# Substitutions in a minibinder against YtrA

Our target is the HTH-type transcriptional repressor YtrA from Pseudoalteromonas.

Target sequence: MSIDLIHAIYTINTQASSALYRQVMEQTKQGIRAGLLQPGQQLPSVRVMASSLQVNPMTISKAFSQLEQQGVLERRKGIGMLVAEQHNISNYSDALLTQRDQFLTLAKQQKLSDDAIITIVQDALSALSNRT

Starting minibinder, 67 residues: MSKVERKAAKMTAKEQSAALKKLMKKFASLIDKKEKGKGVTAADLEKVSKTIRIILAEMQKKYKAAQ

Here is the predicted structure of the unmutated complex.
């Protein structure tokens, strides 16, 4: 991946309220959704990314580790970090994920168990099927 | 060769990067509008994504030629 492509995808704003590692994460996801990064594509190393964007390597390392944990990126021994073949970015809108997170936050505030949360969703899906 | 392909091939690597950056911002804005129900279709998104892929392909050719 060229330096010019890195700068097409990534614009780091040190004056923004969002943490730098979160900016890297969000711009990686946007690059995937827009088609600048494709499934199986190798990302630059932490060192190359940090040098190109002029940020601390720990910022990139943290962003990549969290994207790996989310299933957006995957690590390949001897190769490095790649866009996951089955990433979930293109399957779900930001609005849907926001509603999911708001629902889970409310459910946890009411101290619902994971099983109770699953049951609520299953019941709601059954109700929707009865209306179609 | 399409008009977009010819234009992209004539751009410098820096011009291609700037164009992709603008298109990525447009794509994100269209996604936000679509999610708010503001009349953005899948075809609108695909048109932007297709232009991105064309410019990306030309940028990758220049990168490989420079290695």
């Amino acid at each position: 991946m060229s330096i010019d492509l890195i700068h097409a995808i990534y614009t780091i704003n040190t004056q923004a309220s969002s943490a730098l590692y979160r900016q890297v994460m969000e711009q990686t996801k946007q690059g995937i959704r827009a088609g600048l990064l494709q499934p199986g594509q190798q990302l630059p190393s932490v060192r190359v990314m940090a040098s190109s964007l002029q940020v601390n390597p720990m910022t990139i390392s943290k962003a990549f580790s969290q994207l790996e944990q989310q299933g957006v990126l995957e690590r390949r021994k001897g190769i490095g970090m790649l866009v996951a073949e089955q990433h979930n970015i293109s399957n779900y809108s930001d609005a849907l994920l926001t509603q999911r997170d708001q629902f889970l936050t409310l459910a946890k505030q009411q101290k619902l168990s994971d099983d109770a949360i699953i049951t609520i969703v299953q019941d709601a899906l059954s109700a929707l099927s009865n209306r179609t | 060769m399409s008009k977009v392909e010819r234009k992209a091939a004539k751009m410098t690597a820096k011009e291609q990067s700037a164009a992709l950056k603008k298109l990525m911002k447009k794509f994100a804005s269209l996604i936000d509008k679509k999610e708010k129900g503001k009349g953005v279709t899948a075809a609108d998104l695909e048109k932007v994504s297709k232009t991105i892929r064309i410019i990306l392909a030309e940028m990758q050719k220049k990168y490989k030629a420079a290695q």

Every structure here is a computer model, and every effect on binding is predicted from those models rather than measured.

## S17I

We begin on the binder's second helix, where S17 rests against target D4 and hydrogen bonds to its backbone. Putting isoleucine here is predicted to be neutral, so the starting design remains our incumbent, the design to beat.

I17 still touches D4, but its side chain cannot make the hydrogen bond. Added nonpolar surface may roughly make up for that loss.

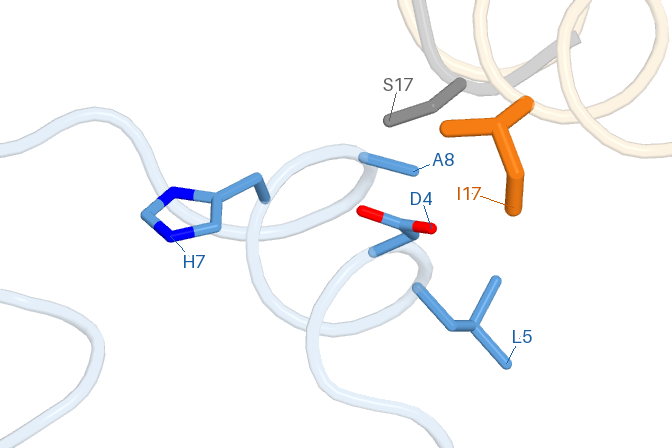
S17I near target D4, L5, H7 and A8, with the old side chain in gray, the new one in orange and target residues in blue. Throughout, dashed lines are the polar contacts of just the one model drawn; the text counts only contacts that most of the models share.

## A13K and M24F

Next come two substitutions on the same helix. A13, which only grazes target D4, becomes lysine, and M24, nestled among target I9, Q27, Q30, G31 and L36, becomes phenylalanine.

Predicted affinity decreases sharply, and we keep the incumbent. The variant cannot be placed reliably on the target, so we have no new contacts to read and cannot tell from this pair which substitution is responsible.

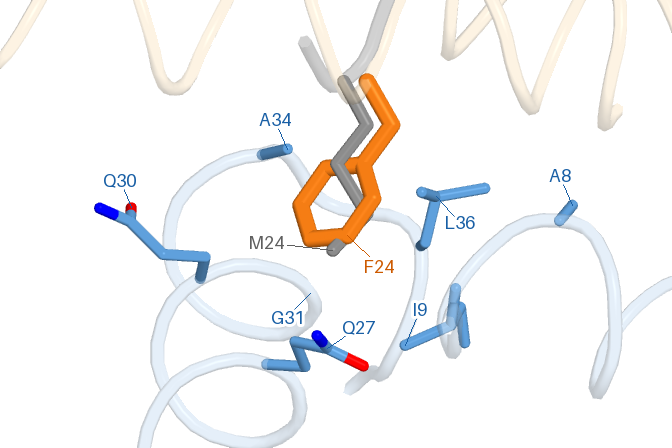
M24F among target I9, Q27, Q30, G31, A34 and L36.

## K21L

Binder K21 lies against target A8 and hydrogen bonds to T11 and the backbone of H7. Replacing it with leucine is predicted to be strongly deleterious, and the lysine stays.

No dependable bound arrangement emerges. A plausible reading is that this spot suits a long side chain with a polar tip, and leucine has neither feature.

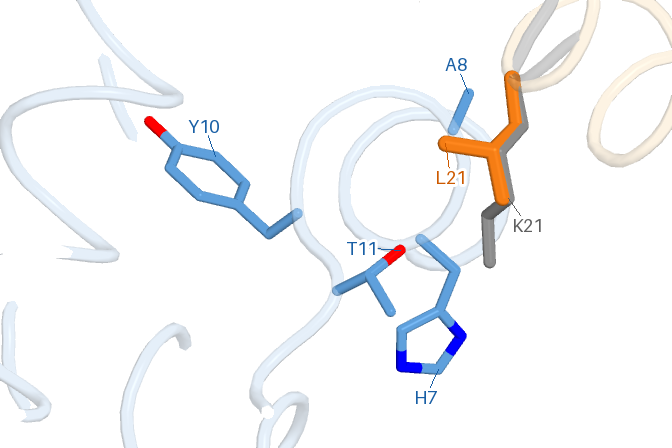
K21L laid onto the earlier design's pose, beside target H7, A8, Y10 and T11.

## F27V

Now take binder F27, whose ring covers target R33 and A34, and make it valine. The result is a large decrease in predicted affinity, leaving the incumbent in place.

The binder's position is uncertain here, so we can only infer the cause. Valine is short and branches close to the backbone, probably making it a poor substitute for a broad, flat ring.

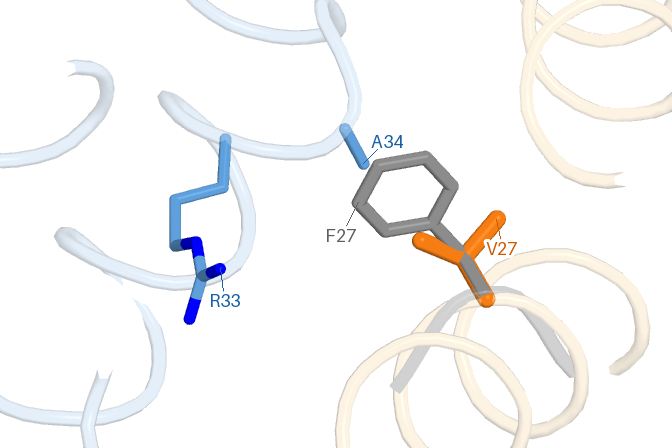
F27V laid onto the earlier design's pose, with target R33 and A34.

## M59Y

Over on the third helix, binder M59 contacts D4 and L5 near the target's amino terminus. With tyrosine in its place, predicted affinity increases greatly, and this variant becomes the incumbent.

Y59 keeps the L5 contact and hydrogen bonds to target S2. A rigid ring ending in a hydroxyl seems to suit this partly polar patch. Contacts also shift elsewhere, with binder M24 and S49 now meeting target A34, so the benefit may not be entirely local.

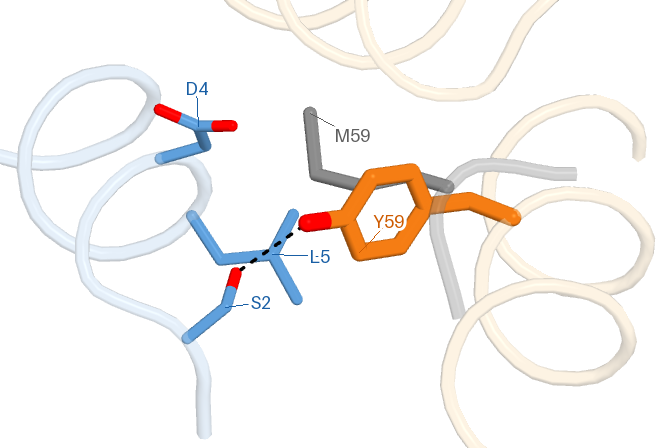
M59Y beside target S2, D4 and L5.

## S49Q

Binder S49, also on the third helix, touches target A34 and hydrogen bonds to its backbone. Lengthening it to glutamine is predicted to be deleterious, so we retain serine.

Q49 still touches A34 but bonds to the backbone of target R33 instead. Binder M24 loses target A34, and binder R53 loses target G35. Perhaps the longer side chain nudges apart surfaces that serine lets sit close.

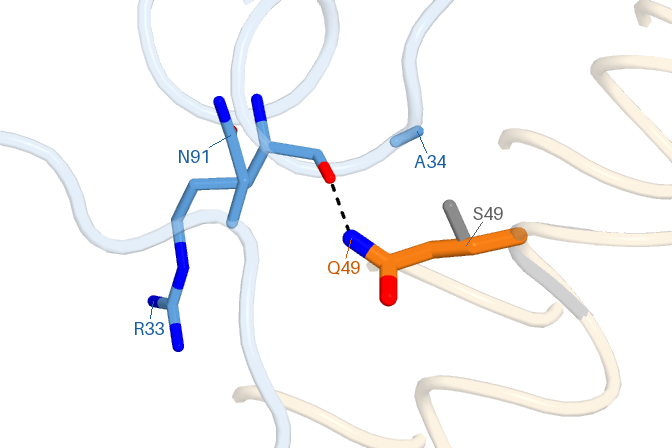
S49Q near target R33, A34 and N91, with the old binder laid onto the new pose.

## S17I and M24F

This variant pairs isoleucine at 17 with phenylalanine at 24. In the incumbent, S17 touches target D4, now without a hydrogen bond, and M24 contacts target Q30, G31, A34 and L36. Predicted affinity increases, and we carry both substitutions forward.

I17 reaches target L5 as well as D4, while F24 keeps methionine's partners and adds target I9. Fuller nonpolar packing is the likely reason, though we cannot credit either substitution alone. The earlier loss with M24F may therefore reflect A13K or the different background.

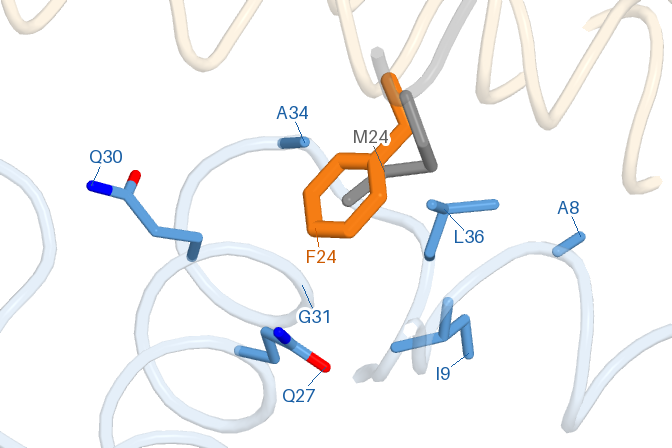
M24F surrounded by target I9, Q30, G31, A34 and L36.

## F24V

What happens if binder F24, spanning target I9, Q30, G31, A34 and L36, becomes valine? Predicted affinity decreases steeply, and the incumbent stands.

Of those partners, V24 reaches only L36. It probably leaves the patch underfilled while offering no other interaction in return.

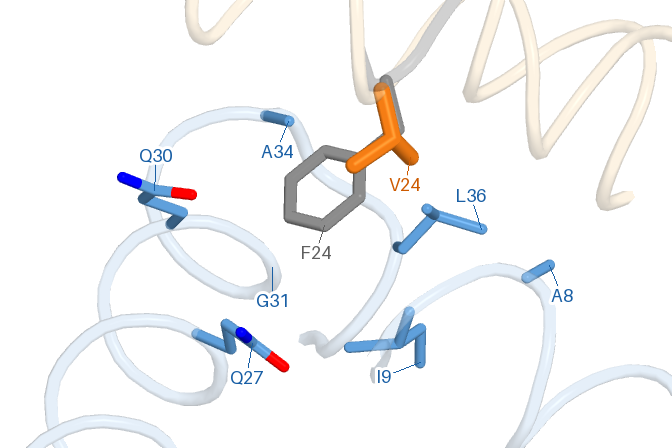
F24V with target I9, Q30, G31, A34 and L36.

## I31Y

Farther along the second helix, binder I31 just brushes target Q30 and R33. Tyrosine here is predicted to be beneficial, giving us a new incumbent.

Y31 lies against both residues and hydrogen bonds to R33. Its length appears to close a gap, and tyrosine is a natural partner for arginine, offering both an aromatic face and a hydroxyl.

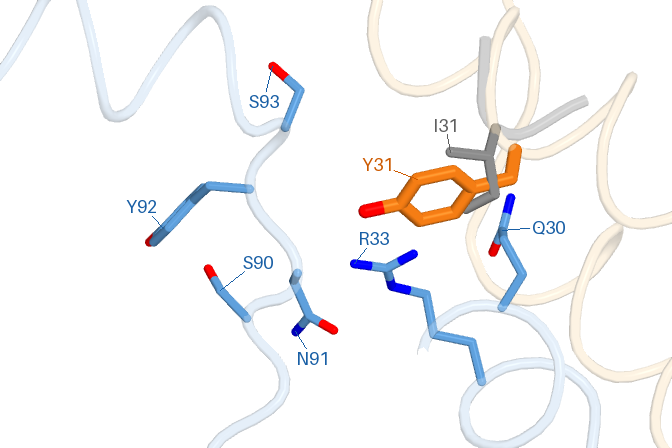
I31Y near target Q30, R33 and the loop from S90 to S93.

## E35L and Q60L

Here we introduce two leucines. One replaces binder E35, which contacts target S93 and hydrogen bonds to its backbone. The other replaces Q60, a third-helix residue with no consistent target partner. Together they are predicted to be neutral, and neither is kept.

L35 touches target N91 instead, binder Y31 gains a hydrogen bond to N91, and L60 still finds no steady partner. These exchanges may balance out, or the S93 bond may simply matter little.

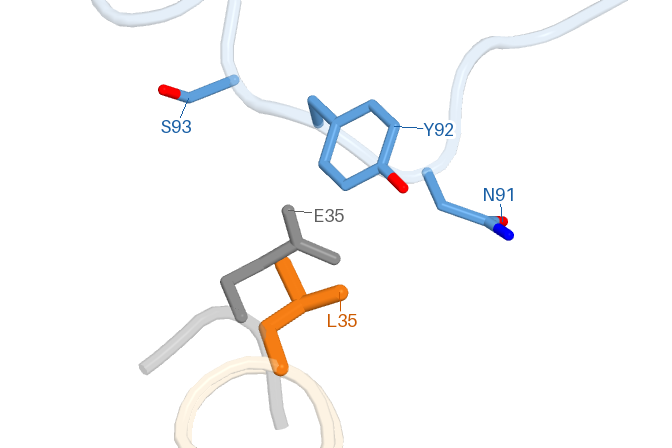
E35L beside target N91, Y92 and S93.

## Y31K and Y59H

Now we change two binder tyrosines. Y31, which contacts target Q30 and bonds to R33, becomes lysine, while Y59, which bonds to target S2, becomes histidine. The pair is predicted to be highly deleterious, so both tyrosines stay.

K31 puts a positive charge close to the positive R33, and the shorter H59 scarcely reaches S2. Repulsion and lost hydrogen bonds could both contribute, but this variant does not separate them.

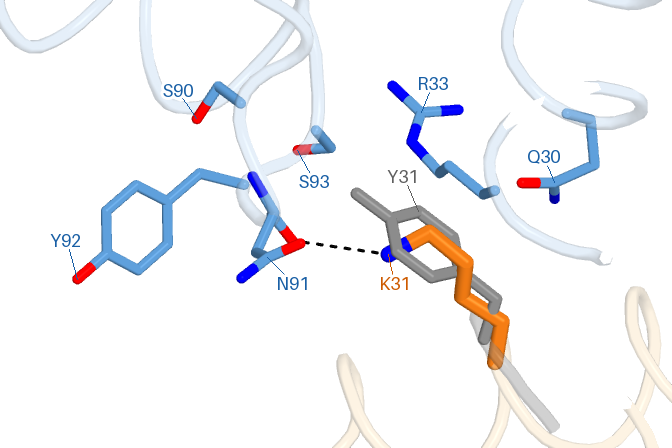
Y31K with target Q30, R33 and residues S90 to S93.

## E35N

We return to binder E35 and its bond to the backbone of target S93, this time substituting asparagine alone. Predicted affinity is essentially unchanged, as is the incumbent.

N35 gives up S93 and makes only glancing contact with target N91. That suggests the glutamate's hydrogen bond contributes little, as often happens where water can compete.

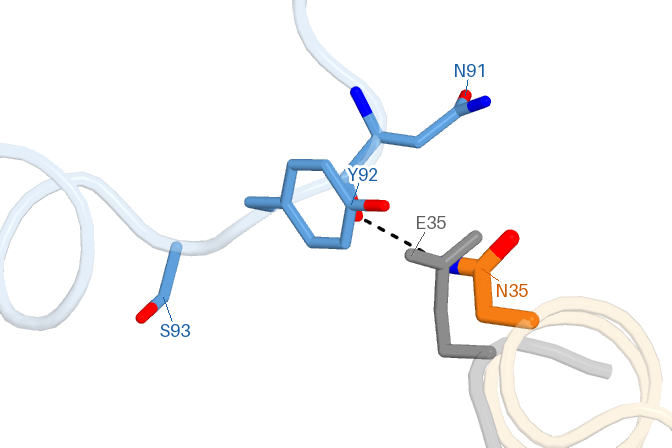
E35N next to target N91, Y92 and S93.

## F27H

Histidine now replaces binder F27 against target R33 and A34. This substitution is predicted to be neutral, and we continue with phenylalanine.

H27 preserves both contacts and hydrogen bonds to target N91. Binder A42, L45 and E46 pick up contacts with target N91 or Y92, while binder Y31 loses its Q30 contact and R33 bond. A smaller, polar ring can apparently serve here, with gains and losses roughly cancelling.

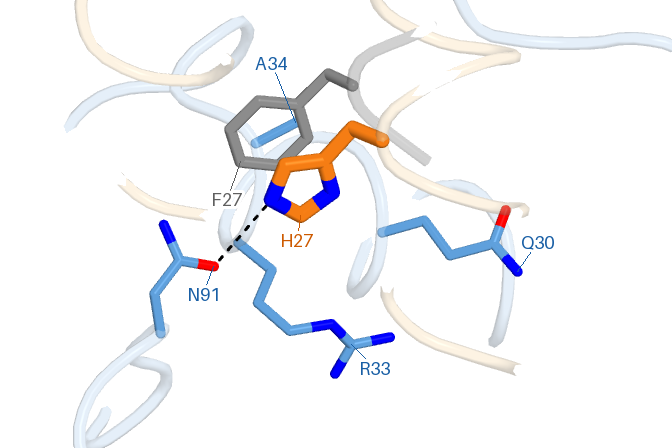
F27H among target Q30, R33, A34 and N91.

## F27L

At the same position, we exchange the ring lying over target R33 and A34 for leucine. Predicted affinity decreases markedly, so F27 remains.

L27 holds A34 but misses R33. Binder Y31 also loses its bond to R33, and binder S49 its bond to the A34 backbone. Since polar histidine is tolerated and nonpolar leucine is not, flat shape seems to count for more than hydrophobicity.

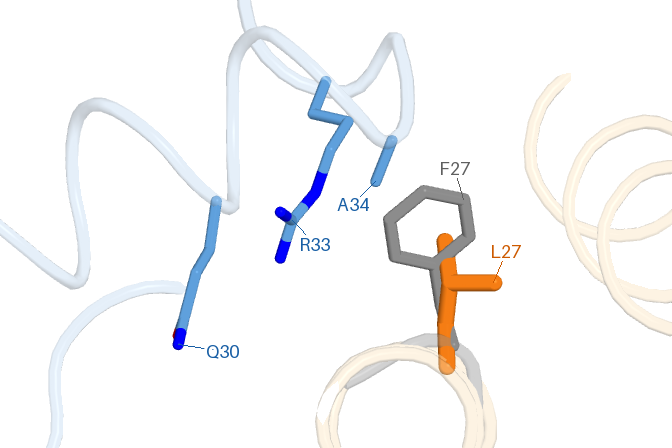
F27L beside target Q30, R33 and A34.

## F24N and E35T

In this variant, asparagine replaces binder F24 amid target I9, Q30, G31, A34 and L36, and threonine replaces binder E35 beside target S93. Predicted affinity stays about level, and neither substitution is adopted.

N24 retains only L36 from that patch but hydrogen bonds to the backbone of target A8. T35 has no lasting contact. The new bond may supply compensation that valine cannot, though the contacts do not fully explain this tolerance, and E35T complicates the comparison.

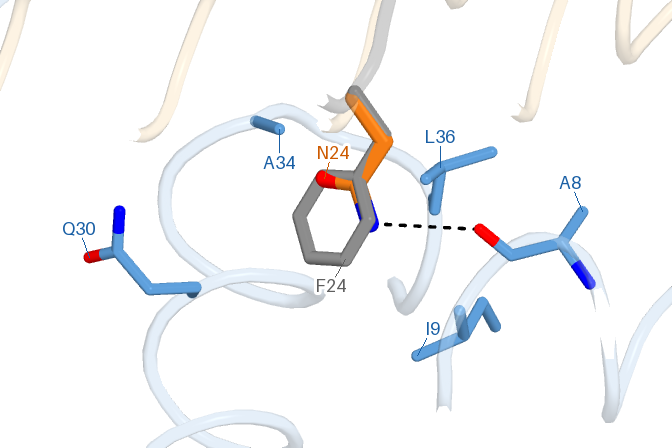
F24N near target A8, I9, Q30, A34 and L36, with the old binder laid onto the new pose.

## F27I

Consider isoleucine in place of binder F27, again facing target R33 and A34. It is predicted to be severely deleterious, and the incumbent holds.

I27 touches only A34, and binder Y31 loses its contact with target Q30 and its bond to R33. As with valine and leucine, the likely problem is the absence of a ring to lie along the arginine.

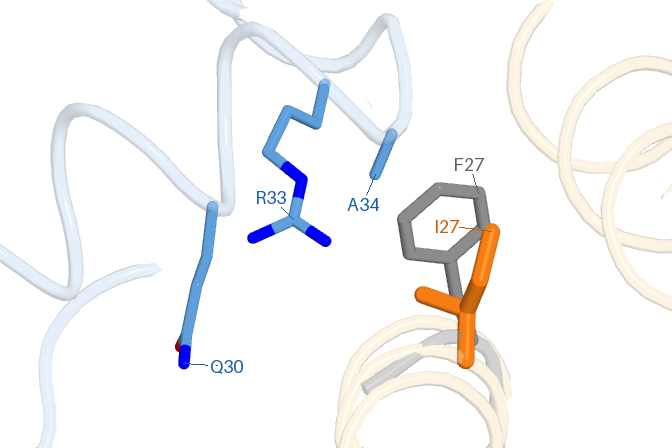
F27I with target Q30, R33 and A34.

## What the predictions favor against YtrA

The best design overall carries S17I, M24F, I31Y and M59Y, and its predicted affinity is far above that of the start.

Final sequence: MSKVERKAAKMTAKEQIAALKKLFKKFASLYDKKEKGKGVTAADLEKVSKTIRIILAEYQKKYKAAQ

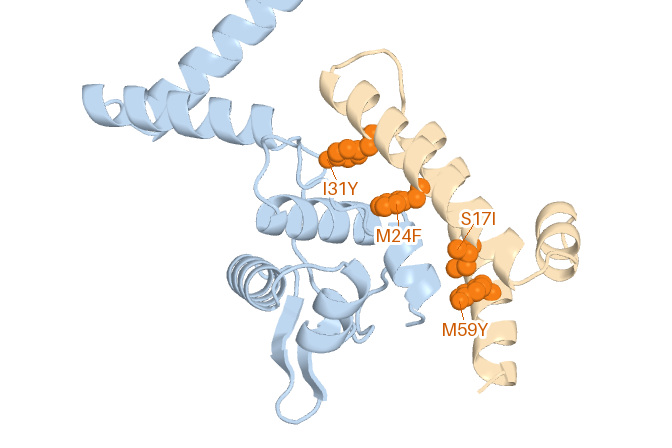
The final complex, with the target in pale blue, the binder in pale orange and side chains that differ from the start as orange spheres.

So what does this target want? The predictions favor a nonpolar center, with binder I17, L20, F24, I52 and L56 covering the surface around target L5, I9 and L36. Phenylalanine suits position 24, although asparagine is tolerated alongside E35T.

Around that center, they favor rings: phenylalanine or histidine at binder position 27 against target R33 and A34, tyrosine at 31 bonding to R33, and tyrosine at 59 reaching target S2. They also prefer the binder's long lysine at 21 and small serine at 49, while position 35 accepts varied side chains.

On the same predictions, the binder should avoid valine at 24, branched aliphatic residues at 27, leucine at 21 and glutamine at 49. A positive charge beside target R33 is probably best avoided too, though that evidence comes from a paired substitution.